A surface that mixes aromatic and aliphatic side chains with amides, acids and exposed backbone poses a double problem: a binder has to cover the nonpolar groups while finding partners for the polar ones it takes out of water. Here that surface belongs to a PIN domain ribonuclease of the VapC toxin family, from unclassified Elusimicrobiota, and the binder is a nanobody. All structures and changes in binding are computed, and none has been confirmed by experiment.

Target: MEIIFVDTSAMYAYFDKSDNEHAITISQIQEIQIPLVTTNYVIDETITLLARNLGTHLAYKIGTDLLNEYFAKIIRVSLDDEKNALEILHKYSDKKFSFTDCISFAIMEKMKIKSAFSFDEHFKQYGKFIIIP

Starting nanobody: QVQLQESGGGLVQPGGSLRLSCAASGSTSRGNLFGWYRQAPGKQRELVAAILNGDNTHYADSVKGRFTISRDNAKNTVYLQMNSLKPEDTAVYYCTARNLAFGNAYWGQGTQVTVSS

Predicted structure:
Amino acid sequence: MEIIFVDTSAMYAYFDKSDNEHAITISQIQEIQIPLVTTNYVIDETITLLARNLGTHLAYKIGTDLLNEYFAKIIRVSLDDEKNALEILHKYSDKKFSFTDCISFAIMEKMKIKSAFSFDEHFKQYGKFIIIP
Amino acid sequence: QVQLQESGGGLVQPGGSLRLSCAASGSTSRGNLFGWYRQAPGKQRELVAAILNGDNTHYADSVKGRFTISRDNAKNTVYLQMNSLKPEDTAVYYCTARNLAFGNAYWGQGTQVTVSS
């Protein structure tokens, strides 16, 4: 079954109407007909950004929806996944990936996910996935 | 496992209004992305409006400012208020529901909206 990984940049852009990528995110979500997945690291980042930028009331409402998996299935990251992500961080030290990016890359490779919905240039720089849009 | 029933279509004169309703039943009543699509004869189906959890709405440029999508979670019903209707709004309107995490998409059978003088 084909699935698409969604990262913080795309997930956040869906919920923040002032985000520069909001309109394209809405359009892409309407065209995507296959399941979306993400990690609990991306959920953490997204809720934190929502609370900081849009306030805790909205972050609570959206965070509840995210944790109920209404937007994407949440892959719970294991210790082995974190160790693999550290290897990626070390191998690509010149690319300045965040640890959350490396977690995403490790999870996508482990699960053989070929496509990411992301506006983060790091996903393109990693070079192993089809990047949507 | 989700059933969608549209209602409220009909014949209306240009400038008039209609309110479409979509009653949802089954296992996806609250958390889904709901939408209205339309298909005119000989044209591809196009998105009109979408709503996730009441607060996140989106509209096609052609209907922005004239149509309003809303959701009543207590009634498991999604509405499309269509104002200032034009002949080019004539189409079959379909209610949709999706769970983005599972990719399942459910479609209603459609309701005809005809705008003519």

Numbering runs sequentially along each chain and follows no antibody scheme. Each step makes replacements in the incumbent, the best nanobody so far.

## Step 1: T57Q/L100F/F102Y

Introduce T57Q/L100F/F102Y and what you get is no real shift in predicted binding. In CDR2, Q57 makes a backbone hydrogen bond with target K17. In CDR3, F100 keeps leucine's contacts with target I29 and F71 and adds packing against Y14 and L36, while Y102 reaches target K73. Extra contacts need not mean a net gain, and the starting design stays.

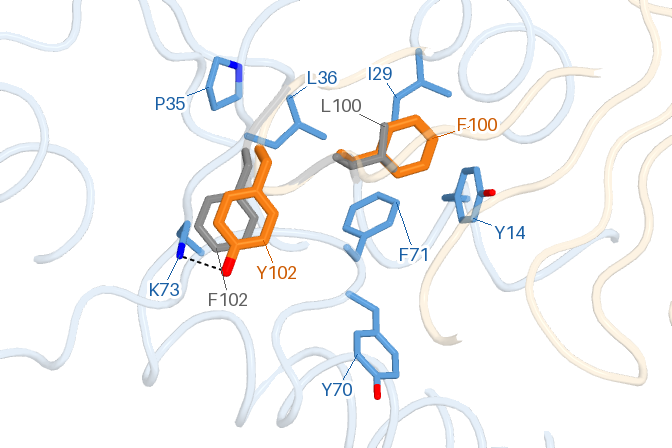
L100F/F102Y near target Y14, I29, F71 and K73, with old side chains gray, new ones orange and target residues blue. Throughout, dashed lines are the polar contacts of just the one model drawn; the text follows the consensus of the predictions, so the two can differ.

## Step 2: R98N/F102L

In the R98N/F102L variant, predicted recognition of the target improves. In CDR3, R98 hydrogen-bonds to the backbone of target I29 and I32; the shorter, neutral N98 bonds to that of Q30. Binder L33 and A105 now meet target Q30 and Q33 respectively, perhaps because losing arginine allows a closer approach. Position 102 only grazes target P35 either way. This variant becomes the incumbent.

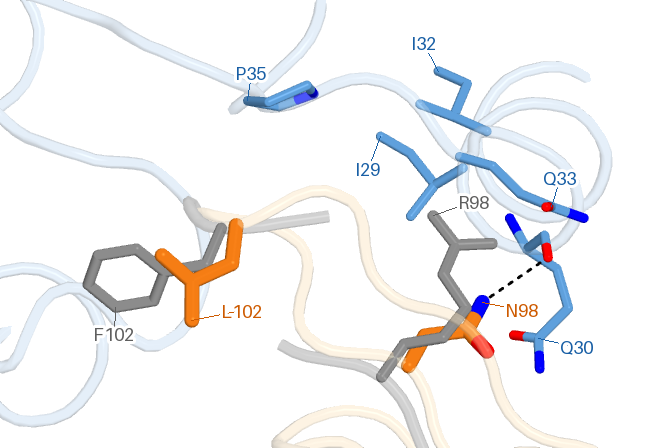
R98N/F102L beside target I29, Q30, I32 and P35.

## Step 3: L52F/L102P

Given L52F/L102P, the model expects diminished binding. In CDR2, L52 rests on target F15, and F52 also reaches Y14, D65, Y70 and F71. P102 remains peripheral. Binder N98 shifts its backbone partner from target Q30 to I32, and A101 leaves target K73, so the ring or the proline may be disturbing the fit of CDR3.

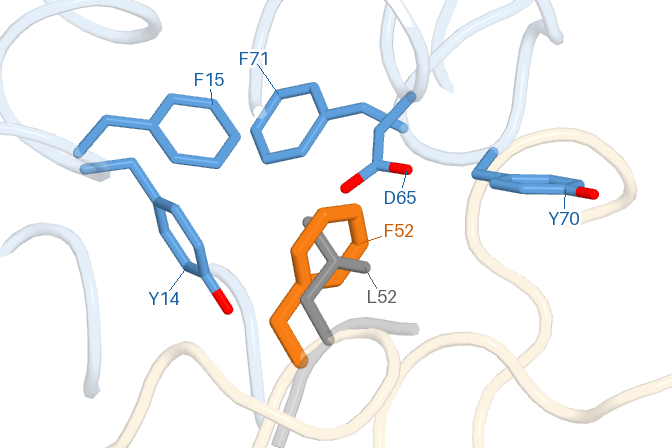
L52F among target Y14, F15, D65, Y70 and F71.

## Step 4: L52N/T57R

The thing to know about L52N/T57R is that it greatly weakens the predicted interaction. Position 52 moves from target F15 to Y14, and R57 loses threonine's backbone hydrogen bond with target K17. Neighbouring CDR2 residues lose contacts with target F15, K61 and D65, although binder R30 gains a salt bridge to D65. CDR2 may be loosening without enough in return.

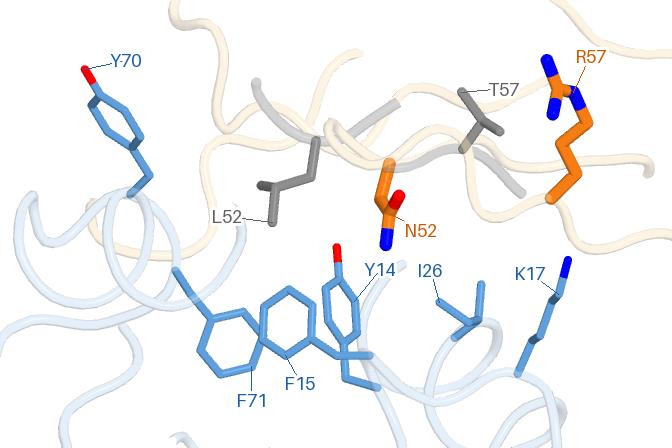
L52N/T57R with target Y14, F15 and K17.

## Step 5: L52T/G54N/H58Y

Introduce L52T/G54N/H58Y and you get an improvement in predicted binding. Within CDR2, T52 exchanges target F15 for Y14 and I26, and N54 brushes target F15 and I62. Y58 gives up histidine's hydrogen bond to target H22 but extends its packing from I26 to A23 and S27, a broad ring lying along a helix.

Binder R30 pairs with target D65, and the same neighbouring CDR2 contacts are lost as in step 4. The new helix packing is therefore a plausible source of the gain. All three replacements enter the incumbent.

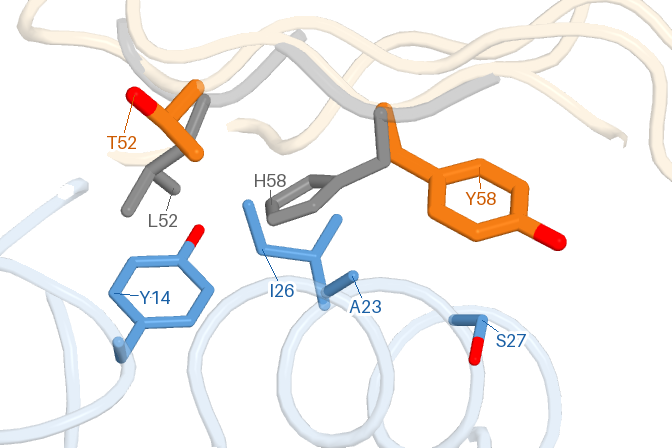
H58Y/L52T against target Y14, A23, I26 and S27, with the old binder superposed on the new pose.

## Step 6: N56Q/Y58M/T96D

In the N56Q/Y58M/T96D variant, predicted recognition is far poorer than in the incumbent. No reliable pose emerges, so we can only say what is at stake: N56 hydrogen-bonds to the backbone of target F15, Y58 covers the helix, and T96 in CDR3 bonds to target Q30. A longer amide, a lost ring or a new charge could each be responsible.

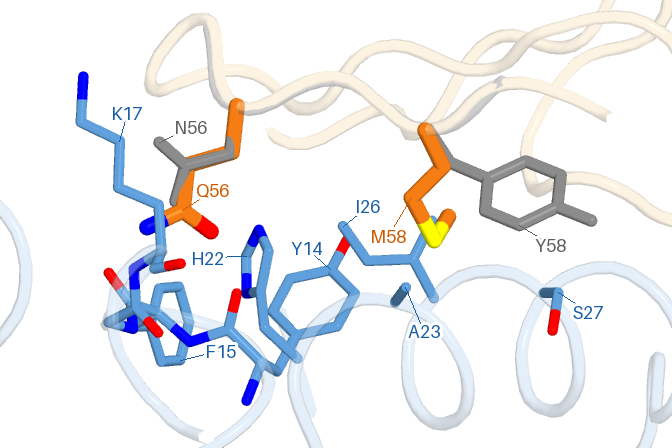
N56Q/Y58M superposed on the earlier pose, near target F15, H22, A23, I26 and S27.

## Step 7: R30D/N98Q/A105H

Given R30D/N98Q/A105H, the model expects greatly diminished binding. In CDR1, R30 forms a salt bridge with target D65 and lies against Y70. D30 does neither, and its negative charge is a poor match for D65. Q98 still bonds to the target backbone, but H105 only skims target Q33, and framework Y37 loses its packing on target Q30 and E31. The charge reversal is one likely contributor.

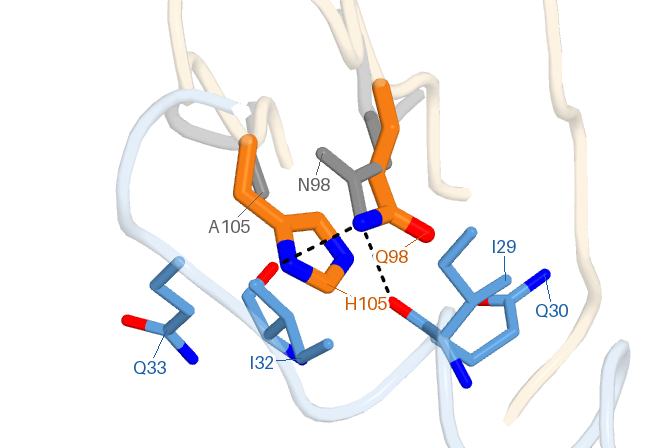
N98Q/A105H beside target I29, Q30, I32 and Q33.

## Step 8: L33V/L100I/A105S

The thing to know about L33V/L100I/A105S is that it leaves the predicted interaction about the same. In CDR1, V33 keeps target Q30 but loses I26 and I29. I100 preserves leucine's nonpolar contacts, while the backbone bond with target L36 passes to binder A101. S105 hydrogen-bonds to target Q33 where alanine packs. The exchanges appear to balance, and the incumbent stays.

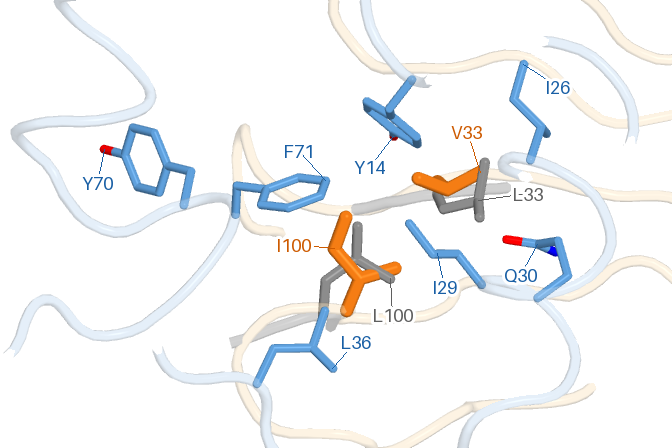
L100I/L33V with target Y14, I26, I29, Q30, L36 and F71.

## Step 9: T52M/L100H

Introduce T52M/L100H and what you get is a steep decline in predicted binding. M52 touches target Y14 and I26, as threonine does, but binder N56 and Y58 lose packing on target H22 and S27 respectively. H100 leaves target Y14 and sets a polar ring against I29, L36 and F71, which plausibly costs more in lost hydration than it repays.

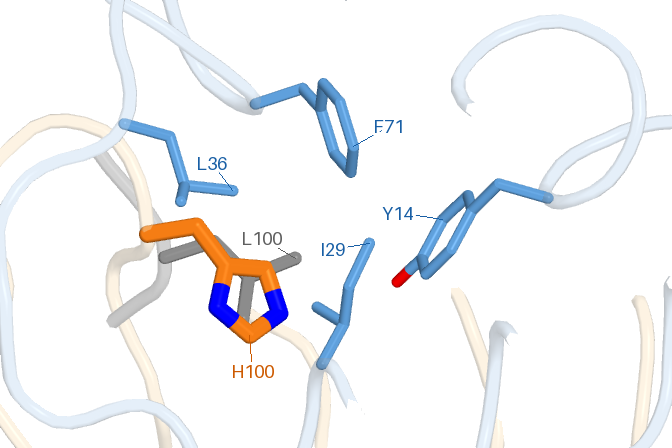
L100H among target Y14, I29, L36 and F71.

## Step 10: N56Y/G103Q

In the N56Y/G103Q variant, predicted recognition is much poorer, and the complex cannot be modelled with confidence. Tyrosine removes the small amide that bonds to the backbone of target F15 and rests on H22. Glutamine adds a side chain in CDR3 where glycine just clears target Q33, I34 and P35. Either could crowd the interface.

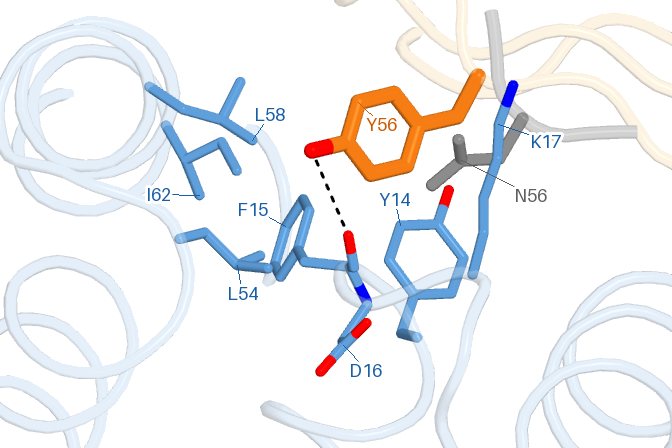
N56Y near target Y14, F15, D16 and K17.

## Step 11: N56F/G103N

Given N56F/G103N, the model expects sharply diminished binding, again without a dependable pose. The F56 side chain cannot hydrogen-bond to target F15, and N103 gives up glycine's backbone freedom. Because both positions change together again, their effects cannot be separated.

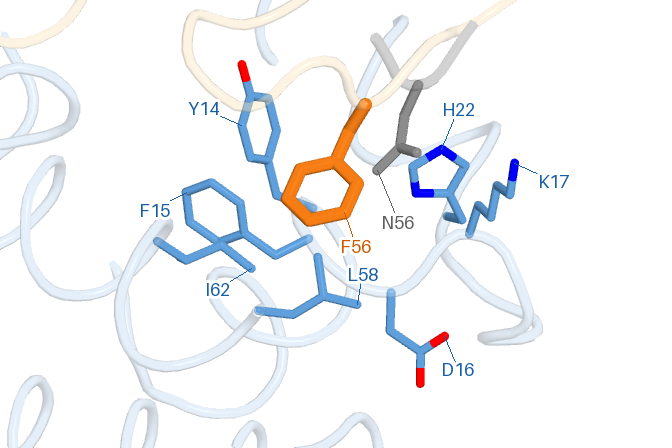
N56F near target F15, K17 and H22.

## Step 12: L33F/N98A

The thing to know about L33F/N98A is that it severely weakens the predicted interaction. The variant's placement is uncertain. In the incumbent, L33 fits against target I26, I29 and Q30, where a rigid ring may be too large. Alanine also removes the amide through which N98 bonds to target I29 and Q30.

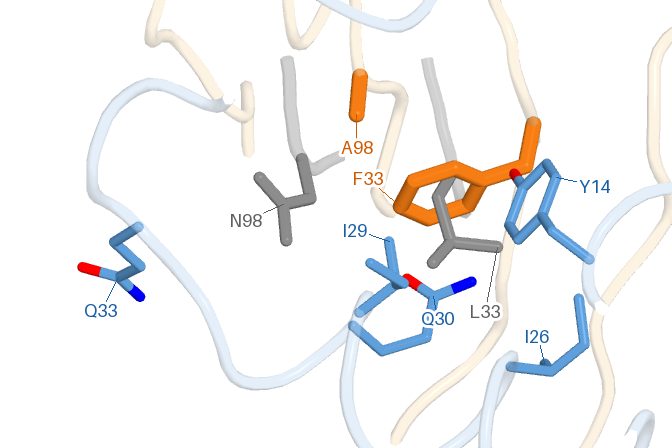
L33F/N98A with target I26, I29 and Q30.

## Step 13: L33I/N98R

Introduce L33I/N98R and you get a large decline in predicted binding. I33, branched closer to the backbone than leucine, keeps only target Q30. R98 bonds to the backbone of target Q30 and I32, but binder T52 loses target I26 and A105 loses target Q33. Together with step 2, this suggests that arginine's length interferes with nearby packing.

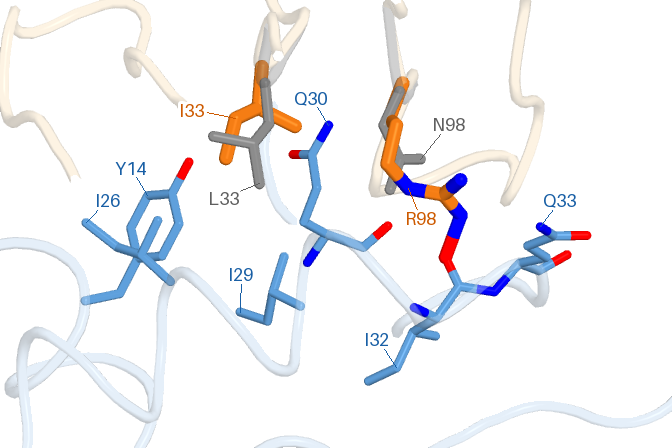
N98R/L33I beside target I26, I29, Q30, I32 and Q33.

## Step 14: S29G/G35Q

In the S29G/G35Q variant, predicted recognition falls far below the incumbent's, with no trustworthy pose. In CDR1, S29 lightly touches target Y70 and G35 lightly touches target Q30. Such faint contacts do not explain the loss, though glutamine may lack room at position 35.

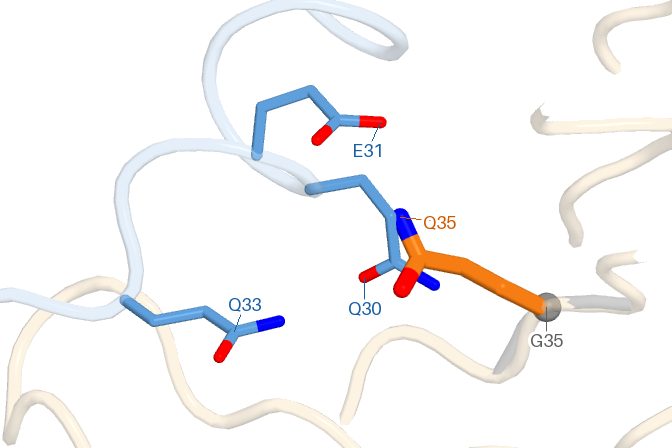
G35Q superposed on the earlier pose, near target Q30, E31 and Q33.

## Step 15: T52V/L102I

Given T52V/L102I, the model expects much weaker binding and cannot place the nanobody reliably. T52 lies against target Y14 and I26, and valine keeps its shape while swapping a hydroxyl for a methyl. L102 merely brushes target P35 and K73. The hydroxyl may matter, or branching at 102 may alter CDR3, but the contacts leave this unresolved.

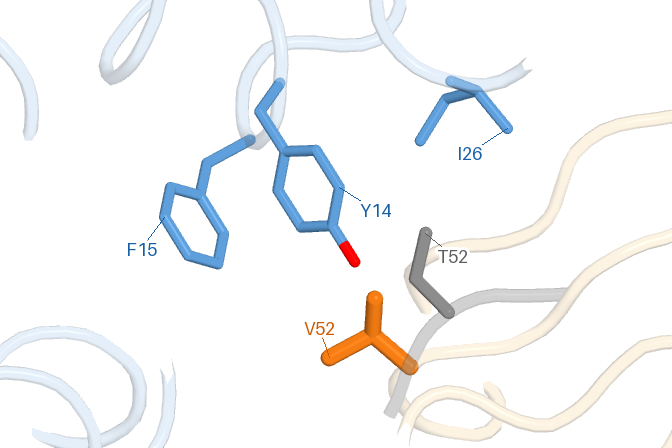
T52V beside target Y14, F15 and I26.

## Step 16: F34Y/G103A

The thing to know about F34Y/G103A is that it weakens the predicted interaction. Either ring at CDR1 position 34 scarcely reaches target Q30. A103 gains packing on target I34 and P35, but binder L100 loses its backbone bond with target L36, and A105 leaves target Q33. The added methyl may nudge CDR3 out of position.

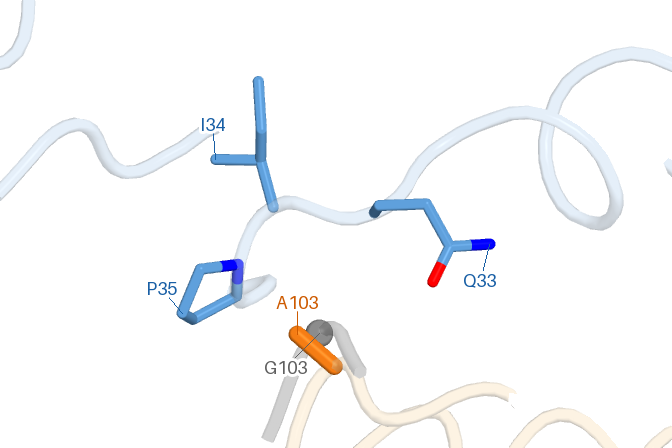
G103A against target Q33, I34 and P35.

## Step 17: L33V/L100P

Introduce L33V/L100P and what you get is an improvement in predicted binding. P100 trades packing on target Y14 for L36, keeps I29 and F71, and retains the backbone bond with L36. V33 withdraws to light contact with target Y14 and Q30, and binder N53 loses a hydrogen bond to target D65.

The contacts alone do not explain the gain. Since L33V also appears in the neutral step 8, one reasonable inference is that proline's ring holds CDR3 in a suitable shape. This variant becomes the incumbent.

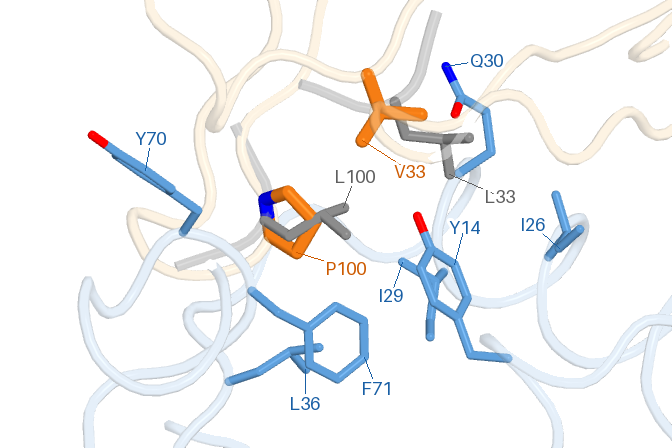
L100P/L33V among target Y14, I29, Q30, L36 and F71.

## The resulting design

The best design is that of step 17, with a confidently modelled interface and predicted binding far better than at the start. It carries L33V/L52T/G54N/H58Y/R98N/L100P/F102L.

Final nanobody: QVQLQESGGGLVQPGGSLRLSCAASGSTSRGNVFGWYRQAPGKQRELVAAITNNDNTYYADSVKGRFTISRDNAKNTVYLQMNSLKPEDTAVYYCTANNPALGNAYWGQGTQVTVSS

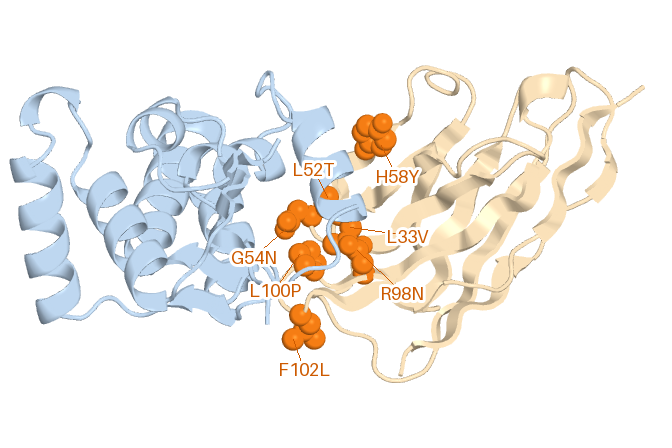
The final complex, with the target pale blue, the binder pale orange and side chains that differ from the start as orange spheres.

## What this target wants

The predictions favor two areas of packing. Binder position 100 needs a nonpolar side chain against target I29, L36 and F71: proline appears in the best design, and leucine, isoleucine and phenylalanine seem tolerated. In CDR2, a compact T52 meets target Y14 and I26, while an aromatic Y58 covers target A23, I26 and S27.

Around these, the predictions favor short, neutral hydrogen-bonding groups: N56 and N98 for the target backbone at F15 and I29, T96 for target Q30, and N54 for target D65. Binder R30 supplies a positive partner for that same acid. Framework Y37 and L47 flank target Q30, and the backbone of P100 and A101 pairs with that of target L36 and F71.

The predictions disfavor variants with more bulk at binder positions 33, 35, 52, 56, 98 or 103, an acid at 30 or 96, or histidine at 100. Each of these comes with other replacements, so they are patterns to be wary of rather than isolated effects.